# A minibinder against an SCP-like extracellular protein

The starting design was an 88-residue minibinder, modelled against an SCP-like extracellular protein from Terriglobia.

Target sequence: MRRGLAAALLMMLSAAGARPAGELSALARDMLAAHNAVRKNVGLRPLTWSDKLATFAQSWADTLLKRGQFSHRPNSGYGENLFELQGGSATPDDVVHDWASESLDYDYPSNRCRSVCGHYTQIVWRGTVEVGCAVARGGGREVWVCEYSPPGNIVGQKPY

Starting binder: MIPSKSEKLIEKILKSGFKNYSNFEEAEEIVEKSLENMSVEELEEAEARVKRMLKKIPEYSTSLEAKRERFKLRLLLRVIRKRLEKRR

Modelled complex:
Amino acid sequence: MRRGLAAALLMMLSAAGARPAGELSALARDMLAAHNAVRKNVGLRPLTWSDKLATFAQSWADTLLKRGQFSHRPNSGYGENLFELQGGSATPDDVVHDWASESLDYDYPSNRCRSVCGHYTQIVWRGTVEVGCAVARGGGREVWVCEYSPPGNIVGQKPY
Amino acid sequence: MIPSKSEKLIEKILKSGFKNYSNFEEAEEIVEKSLENMSVEELEEAEARVKRMLKKIPEYSTSLEAKRERFKLRLLLRVIRKRLEKRR
């Protein structure tokens, strides 16, 4: 019994040390992992998840879905990536890889873009440390929002 | 009419199951291998055909299938252009 108590205490300490205070949801975990895979390809430190940014993102995603709109949140002070889908269902990998595919149009040596690259450059922004994302679903539509702090895409600066 | 080599190339790439977009290196290697036996003339035909196809796909789309098609064509175009630059 006392050996079992000591083992139980050790397991409780291990469980307490591994206890998911702030455990990420599947969406959060997969969005973060997809971001950090893209960042690793260019040698950047991983982002961390922010519940505050995720709540902020959820509010905007819900607004865009409800109003049938697709535009950036005004005056937020965060970086922001938007994705929408009509018909079907996206995974976090689908969303992040669509944004990251802009790297095909991005020329790092010159810091020039042939089309749209702002989603990619925000993902790989060295100065950004936190991300929080959300999705709103309804009427066959999905609206995905990610918020980034500090914001990236400072004009005239390379992302990394 | 027998599909040209460029048409067969494009069909093969569009049917591919690229699933990991976070690392384009594997996808790019697959595309590069598909070009191994193409002449400069065949590559130029493929480039022109891919460019025409991309003009018909909006840069912005709400369809996941269209987004994936656009990605594959953009990757193919990039690799074709790299190969043409090496050949003059």
């Amino acid at each position: 019994m006392r050996r079992g108590l000591a083992a139980a205490l050790l397991m409780m300490l291990s469980a307490a040390g591994a206890r998911p205070a702030g455990e990420l949801s599947a969406l959060a975990r997969d969005m973060l992992a997809a971001h950090n895979a893209v960042r690793k390809n260019v040698g950047l430190r991983p982002l961390t998840w922010s519940d505050k940014l995720a709540t902020f993102a959820q509010s905007w995603a819900d607004t865009l879905l409800k109003r049938g709109q697709f535009s950036h949140r005004p005056n937020s002070g965060y970086g922001e990536n938007l994705f929408e889908l009509q018909g079907g269902s996206a995974t976090p990998d689908d969303v992040v890889h669509d944004w990251a595919s802009e790297s095909l149009d991005y020329d790092y040596p010159s810091n020039r873009c042939r089309s749209v690259c702002g989603h990619y450059t925000q993902i790989v922004w060295r100065g950004t440390v936190e991300v929080g994302c959300a999705v709103a679903r309804g009427g066959g539509r999905e609206v995905w929002v990610c918020e980034y702090s500090p914001p990236g895409n400072i004009v005239g600066q390379k992302p990394y | 009419m027998i599909p040209s080599k460029s048409e067969k190339l494009i069909e093969k790439i569009l049917k591919s199951g690229f699933k990991n977009y976070s690392n384009f290196e594997e996808a790019e290697e697959i595309v590069e291998k598909s070009l191994e036996n193409m002449s400069v003339e065949e590559l130029e035909e493929a480039e022109a055909r891919v460019k025409r196809m991309l003009k018909k796909i909006p840069e912005y789309s709400t369809s996941l299938e269209a987004k994936r098609e656009r990605f594959k064509l953009r990757l193919l175009l990039r690799v074709i252009r790299k190969r043409l630059e090496k050949r003059r």

The binder's fourth helix lay across the target, with Leu64, Lys67, Arg68, Phe71, Arg74, Leu75 and Arg78 facing a largely helical stretch from Asp94 to Asp105 and the strand beside it. Binder loop residues Tyr60 and Thr62 ran along that strand, while Tyr21, Ser22 and Phe24 approached the target's His97, Ala100 and Ser101.

All the structures here were computed, and every effect on binding is a judgement from a model's assessment of the interface, with nothing measured. Each variant was made from the best design so far, the template, and compared with it. Substitutions always refer to the binder.

## The helical face and the neighbouring strand

Phe24Leu replaced a ring resting on the target's Ala100 and Ser101. The modelled interaction was about as strong as before, and the template stayed. Leucine reached target Leu104 instead, and binder Arg78 gained a hydrogen bond to that residue's backbone, perhaps making up for the lost contacts.

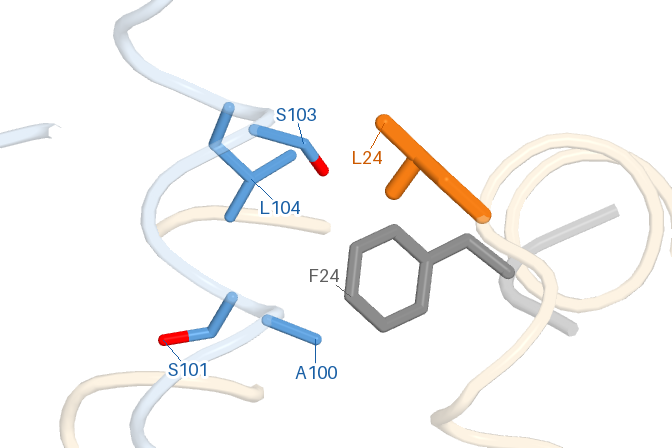
Phe24Leu near target Ala100, Ser101 and Leu104, with the old side chain gray, the new one orange and the target's residues blue. Only one of the repeated predictions is pictured each time, with dashes for its possible hydrogen bonds; the text counts only contacts that most of the models share.

Lys67Glu reversed the charge of a side chain that lay against target Phe83 and formed a salt bridge with Asp98. The modelled interaction became far weaker. No reliable pose emerged, plausibly because the new carboxylate would be repelled by Asp98 and nearby Asp94.

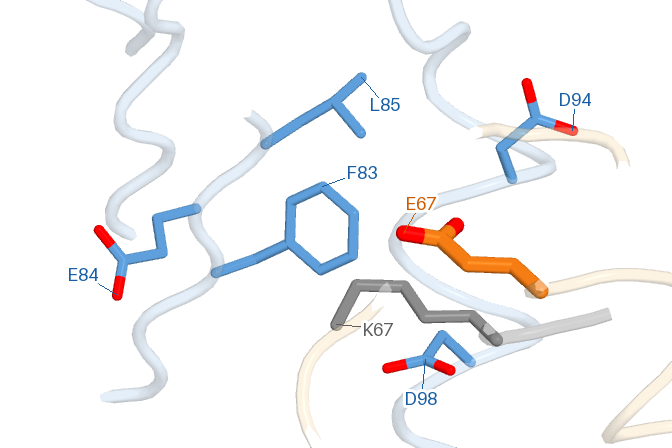
Lys67Glu among target Phe83, Asp94 and Asp98.

Glu59Lys reversed a charge in the binder loop, where the glutamate only grazed target Ser115. This left the modelled interaction essentially unchanged and was not kept. Lysine hydrogen-bonded to Ser115, but binder Tyr60 lost its hold on target Phe70 and Glu84.

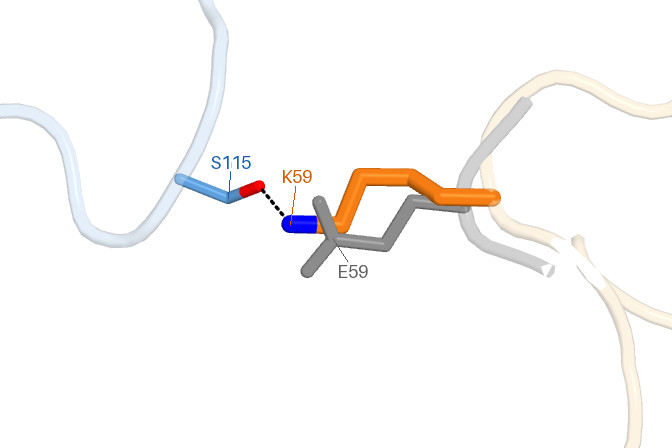
Glu59Lys beside target Ser115.

Phe24Asn/Lys67Gln put neutral amides in place of the ring on target Ala100 and Ser101 and the lysine paired with Asp98. The modelled interaction weakened sharply, and the binder could not be placed with confidence. Losing either the nonpolar surface or the charge could have been responsible.

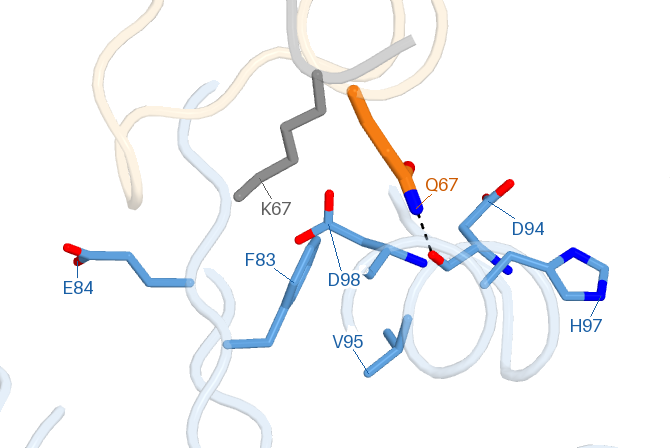
Lys67Gln near target Phe83, His97 and Asp98.

Lys67His placed a shorter, mostly uncharged ring where lysine met target Phe83 and Asp98. The result was a much weaker modelled interaction. Histidine touched both residues and hydrogen-bonded to Asp98 and the Glu84 backbone, but the salt bridge was gone and binder Tyr60 left Glu84. The hydrogen bonds apparently could not replace the charge pair.

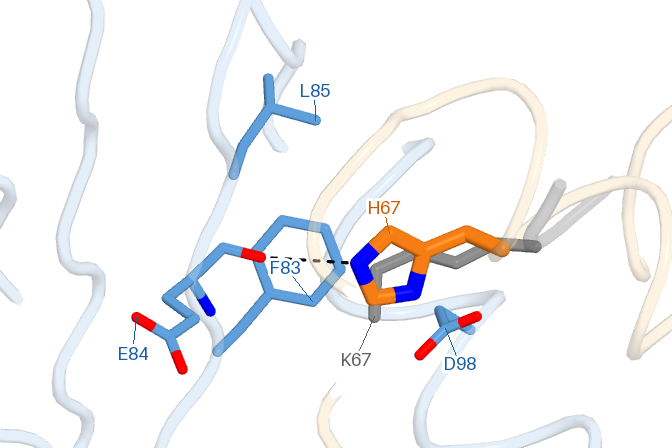
Lys67His with target Phe83, Glu84 and Asp98.

Leu64Met/Leu75His altered two leucines, the first against target Leu85 and Asp94, the second against Leu104. Together they weakened the modelled interaction greatly. Methionine kept the same partners, whereas histidine hardly reached Leu104, and binder Phe71 lost that residue too. Poorer cover of Leu104 was a plausible cause, though neither substitution was tested alone.

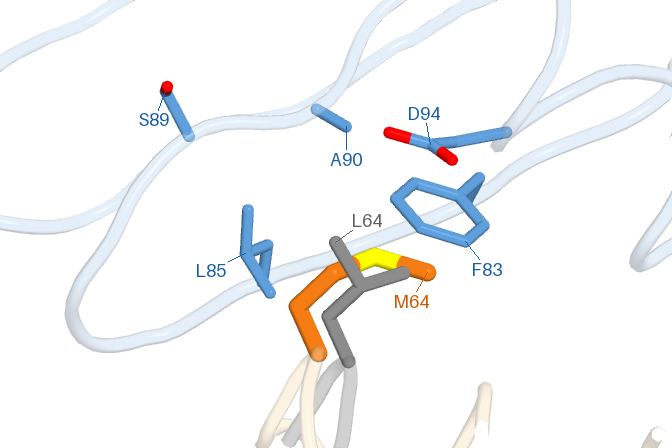
Leu64Met near target Leu85 and Asp94.

Lys67Arg exchanged one positive side chain for another at target Phe83 and Asp98. The modelled interaction held steady, and the template retained lysine. Arginine preserved the Phe83 contact and the salt bridge and hydrogen-bonded to the Glu84 backbone. Histidine had made that same backbone bond, which suggested that charge was the important difference between them.

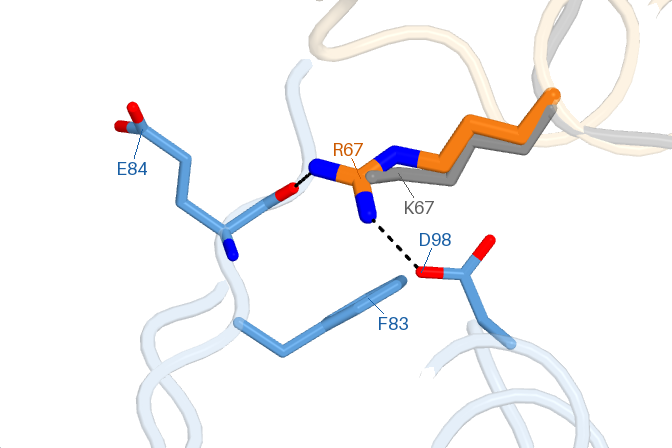
Lys67Arg with target Phe83, Glu84 and Asp98.

Arg74Phe removed a side chain that hydrogen-bonded to target Ser101, leaned on Leu104 and formed a salt bridge with Asp105. The modelled interaction got weaker. The ring lay against Leu104 and Asp105, but it could supply neither the hydrogen bonds nor the charge, which probably explained the loss.

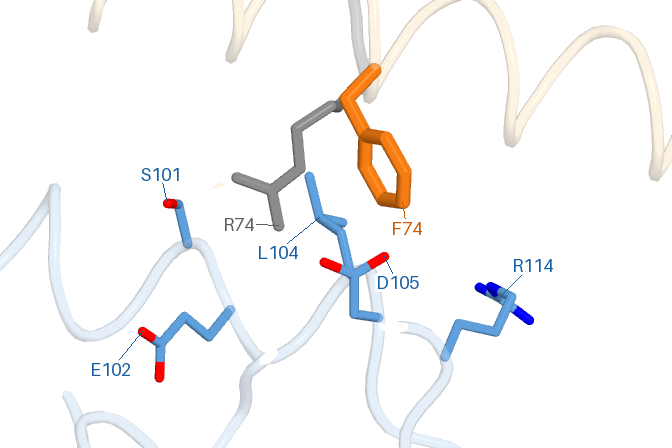
Arg74Phe near target Ser101, Leu104 and Asp105.

## The loops on either side of the interface

Tyr21Lys changed a residue that rested on target His97 and hydrogen-bonded to it through the backbone. The modelled interaction grew stronger, and this variant became the template. Lysine only brushed His97, while binder Phe24 gained contact with it. These contacts did not clearly explain the gain, although a positive charge may have suited the acidic surroundings.

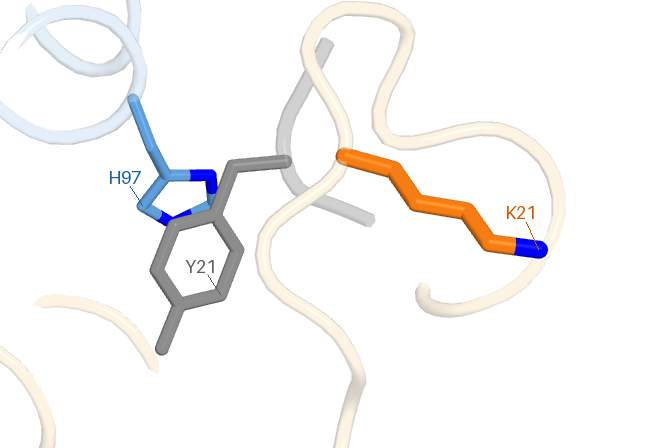
Tyr21Lys beside target His97.

Tyr60Asn/Lys67Pro replaced the tyrosine hydrogen-bonded to target Glu84 and the lysine at Phe83 and Asp98. A far weaker modelled interaction followed. Asparagine touched target Phe70, proline touched only Asp98, and binder Thr62 lost contact with Glu84 and Leu85. Proline removed the salt bridge and may have distorted the helix, but its share of the loss was not isolated.

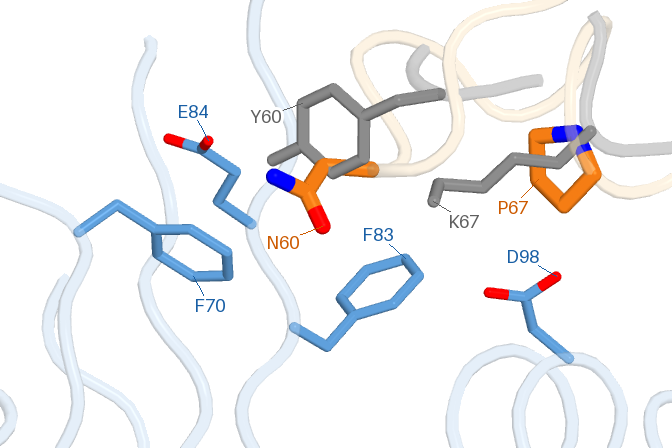
Tyr60Asn/Lys67Pro with target Phe70, Phe83, Glu84 and Asp98.

Ser22Phe/Arg81Val enlarged a serine touching target Val38 and removed an arginine that sat near the like charge of target Arg114. The pair strengthened the modelled interaction and was carried forward. The new ring settled among target Ala34, Ala37, Val38, Asp93, Val96 and His97, with a backbone hydrogen bond to Asn41. Binder Lys21 gained a salt bridge to Asp93, while Val81 made no lasting contact. Filling a largely nonpolar patch and relieving repulsion could both have helped.

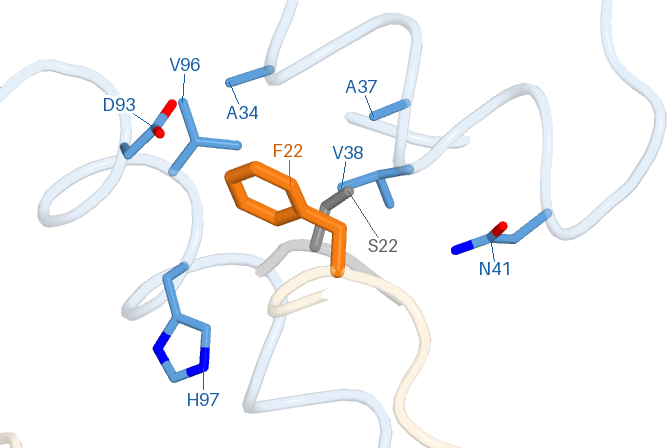
Ser22Phe among target Ala34, Ala37, Val38, Asn41, Asp93, Val96 and His97.

Ser61Gly trimmed a loop residue that had no persistent target contact. The modelled interaction was no stronger or weaker to speak of, so serine remained. The glycine backbone hydrogen-bonded to target Glu84 and binder Ser63 paired with the Gln86 backbone, but binder Thr62 lost contact with Glu84 and Leu85. The loop seemed to have traded one set of contacts for another.

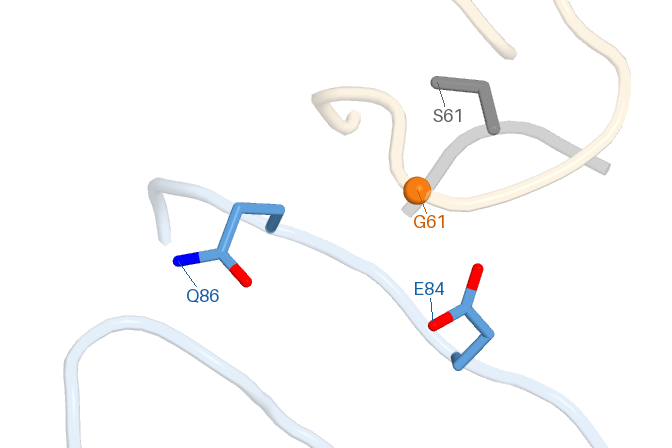
Ser61Gly near target Glu84 and Gln86, with the old binder laid onto the new pose.

## The fourth helix and the loop leading into it

Lys67Val put a small, branched, nonpolar residue in place of the lysine that touched target Phe83 and paired with Asp98. The modelled interaction got stronger, making this the new template. Valine sat against both residues, and the binder's Arg70 took over the salt bridge to Asp98. The aspartate thus appeared to need a positive partner, which did not have to come from position 67. Valine was tried only on this later template, so the earlier substitutions may have made the handover possible.

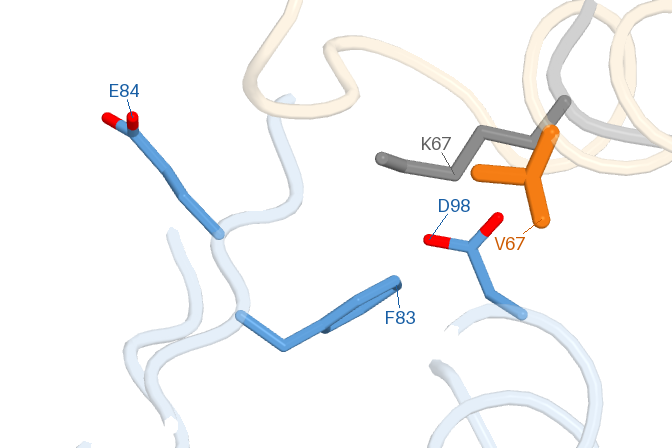
Lys67Val with target Phe83, Glu84 and Asp98.

Phe71Met substituted a flexible chain for the ring spanning target His97, Ser101 and Leu104. This made the modelled interaction much weaker. Methionine retained His97 and Ser101 but lost Leu104, and binder Arg74 came away from Glu102. The breadth of the ring probably mattered.

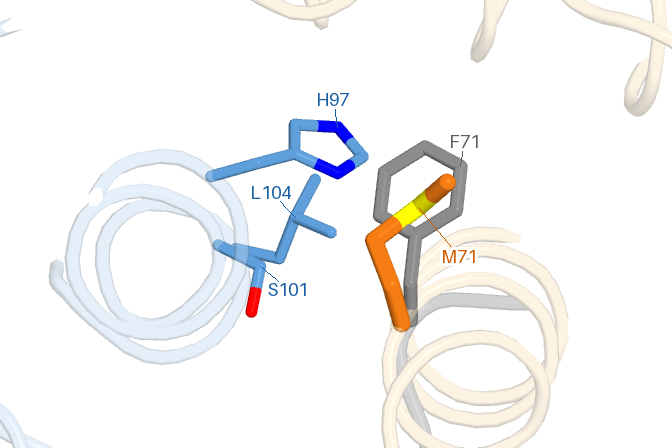
Phe71Met against target His97, Ser101 and Leu104.

Tyr60Ala cut back a ring that by now touched only target Phe70. It made little difference to the modelled interaction and was not adopted. Alanine still reached Phe70, implying that the tyrosine ring contributed little in this template.

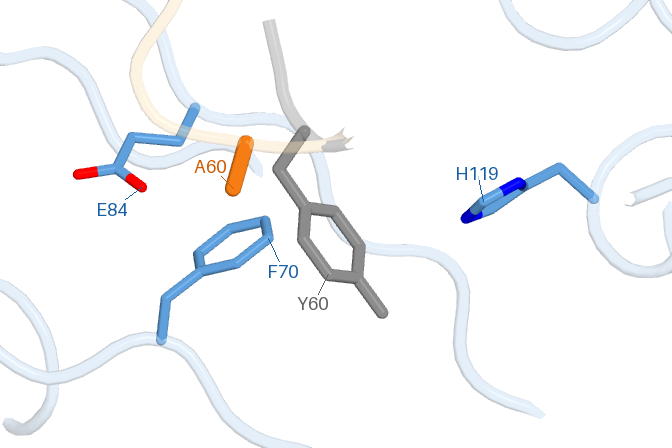
Tyr60Ala near target Phe70, Glu84 and His119.

Leu64Phe/Leu75Tyr introduced aromatic rings where one leucine met target Leu85, Ala90 and Asp94 and the other met Leu104. The modelled interaction was greatly weakened. No dependable pose was found, so crowding at either site could only be suspected.

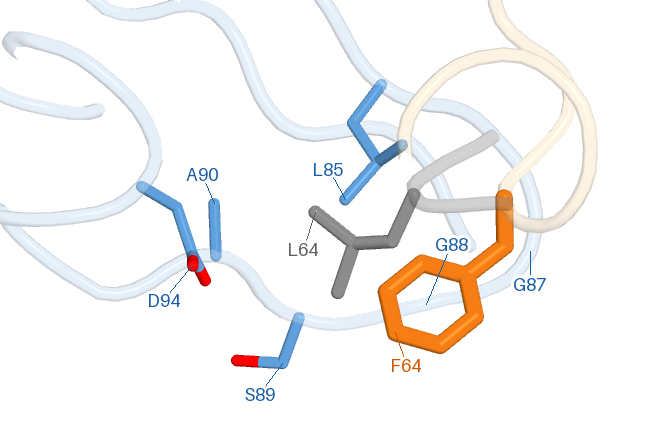
Leu64Phe near target Leu85, Ala90 and Asp94.

Phe71Leu placed a compact, branched side chain where the ring covered target His97, Ser101 and Leu104. Here the modelled interaction became far weaker. Like methionine, leucine kept His97 and Ser101 but missed Leu104, and binder Leu77 also left target Arg114. Hydrophobic character alone seemed insufficient without the ring's reach.

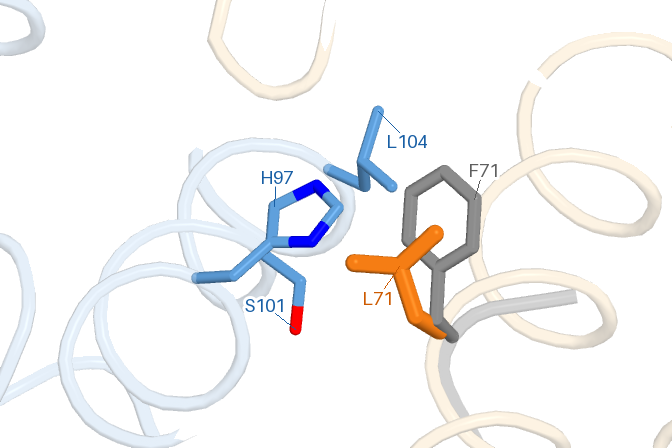
Phe71Leu against target His97, Ser101 and Leu104.

Met38Leu/Tyr60Ala combined a change at a methionine lacking any stable target contact with removal of the ring on target Phe70. The modelled interaction stayed at about the same strength, and the template stood. Binder Leu38 likewise made no regular contact and Ala60 still touched Phe70, consistent with Tyr60Ala alone.

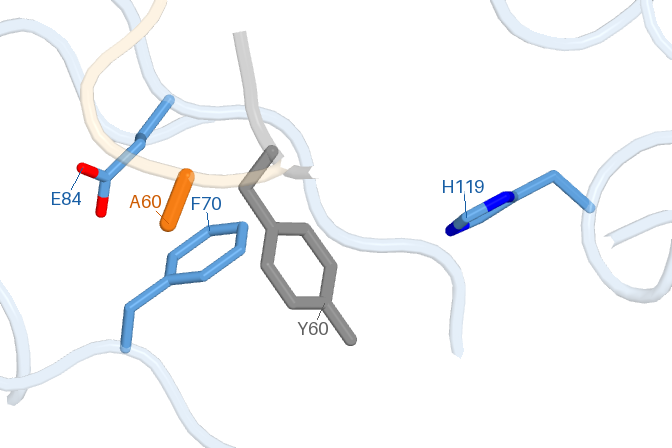
Tyr60Ala, from the double substitution, near target Phe70, Glu84 and His119.

## What the target asks of a binder

The best design overall carried Tyr21Lys, Ser22Phe, Lys67Val and Arg81Val. Its modelled interaction was far stronger than that of the starting design, and its interface was predicted with confidence.

Final binder: MIPSKSEKLIEKILKSGFKNKFNFEEAEEIVEKSLENMSVEELEEAEARVKRMLKKIPEYSTSLEAVRERFKLRLLLRVIVKRLEKRR

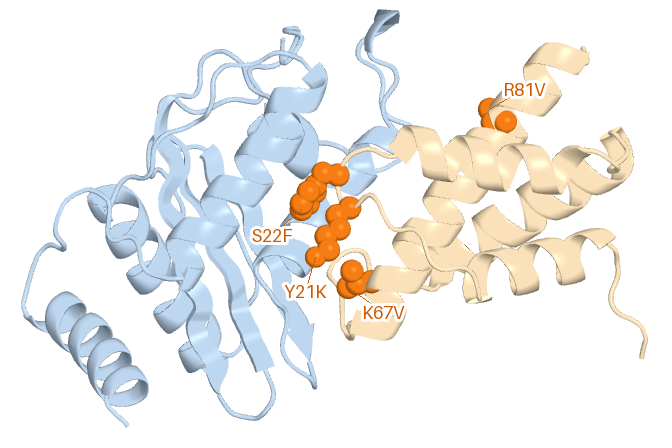
The final complex, with the target pale blue, the binder pale orange and the side chains that differ from the start as orange spheres.

The predictions favored a nonpolar centre, with phenylalanine at binder position 71 spanning target His97, Ser101 and Leu104, flanked by leucines at 64 and 75. They also favored a ring at 22 in the patch around target Val38 and Val96, together with an uncharged residue at 81, although these were tested only as a pair.

Around that centre, the favored designs met the target's aspartates with positive side chains: Lys21 for Asp93, Arg74 for Asp105, and a partner for Asp98. That partner could be lysine or arginine at 67, but the best prediction had valine there against target Phe83, with binder Arg70 and Arg74 supplying the charge. Binder Thr62 anchored the loop through a backbone hydrogen bond to target Gln86, while positions 59 to 61 tolerated the changes tried singly, and 24 accepted leucine.

The predictions argued against glutamate or histidine at 67, leaving target Asp98 without a positive partner, replacing Arg74 with a nonpolar ring, shrinking Phe71, and altering both flanking leucines at once.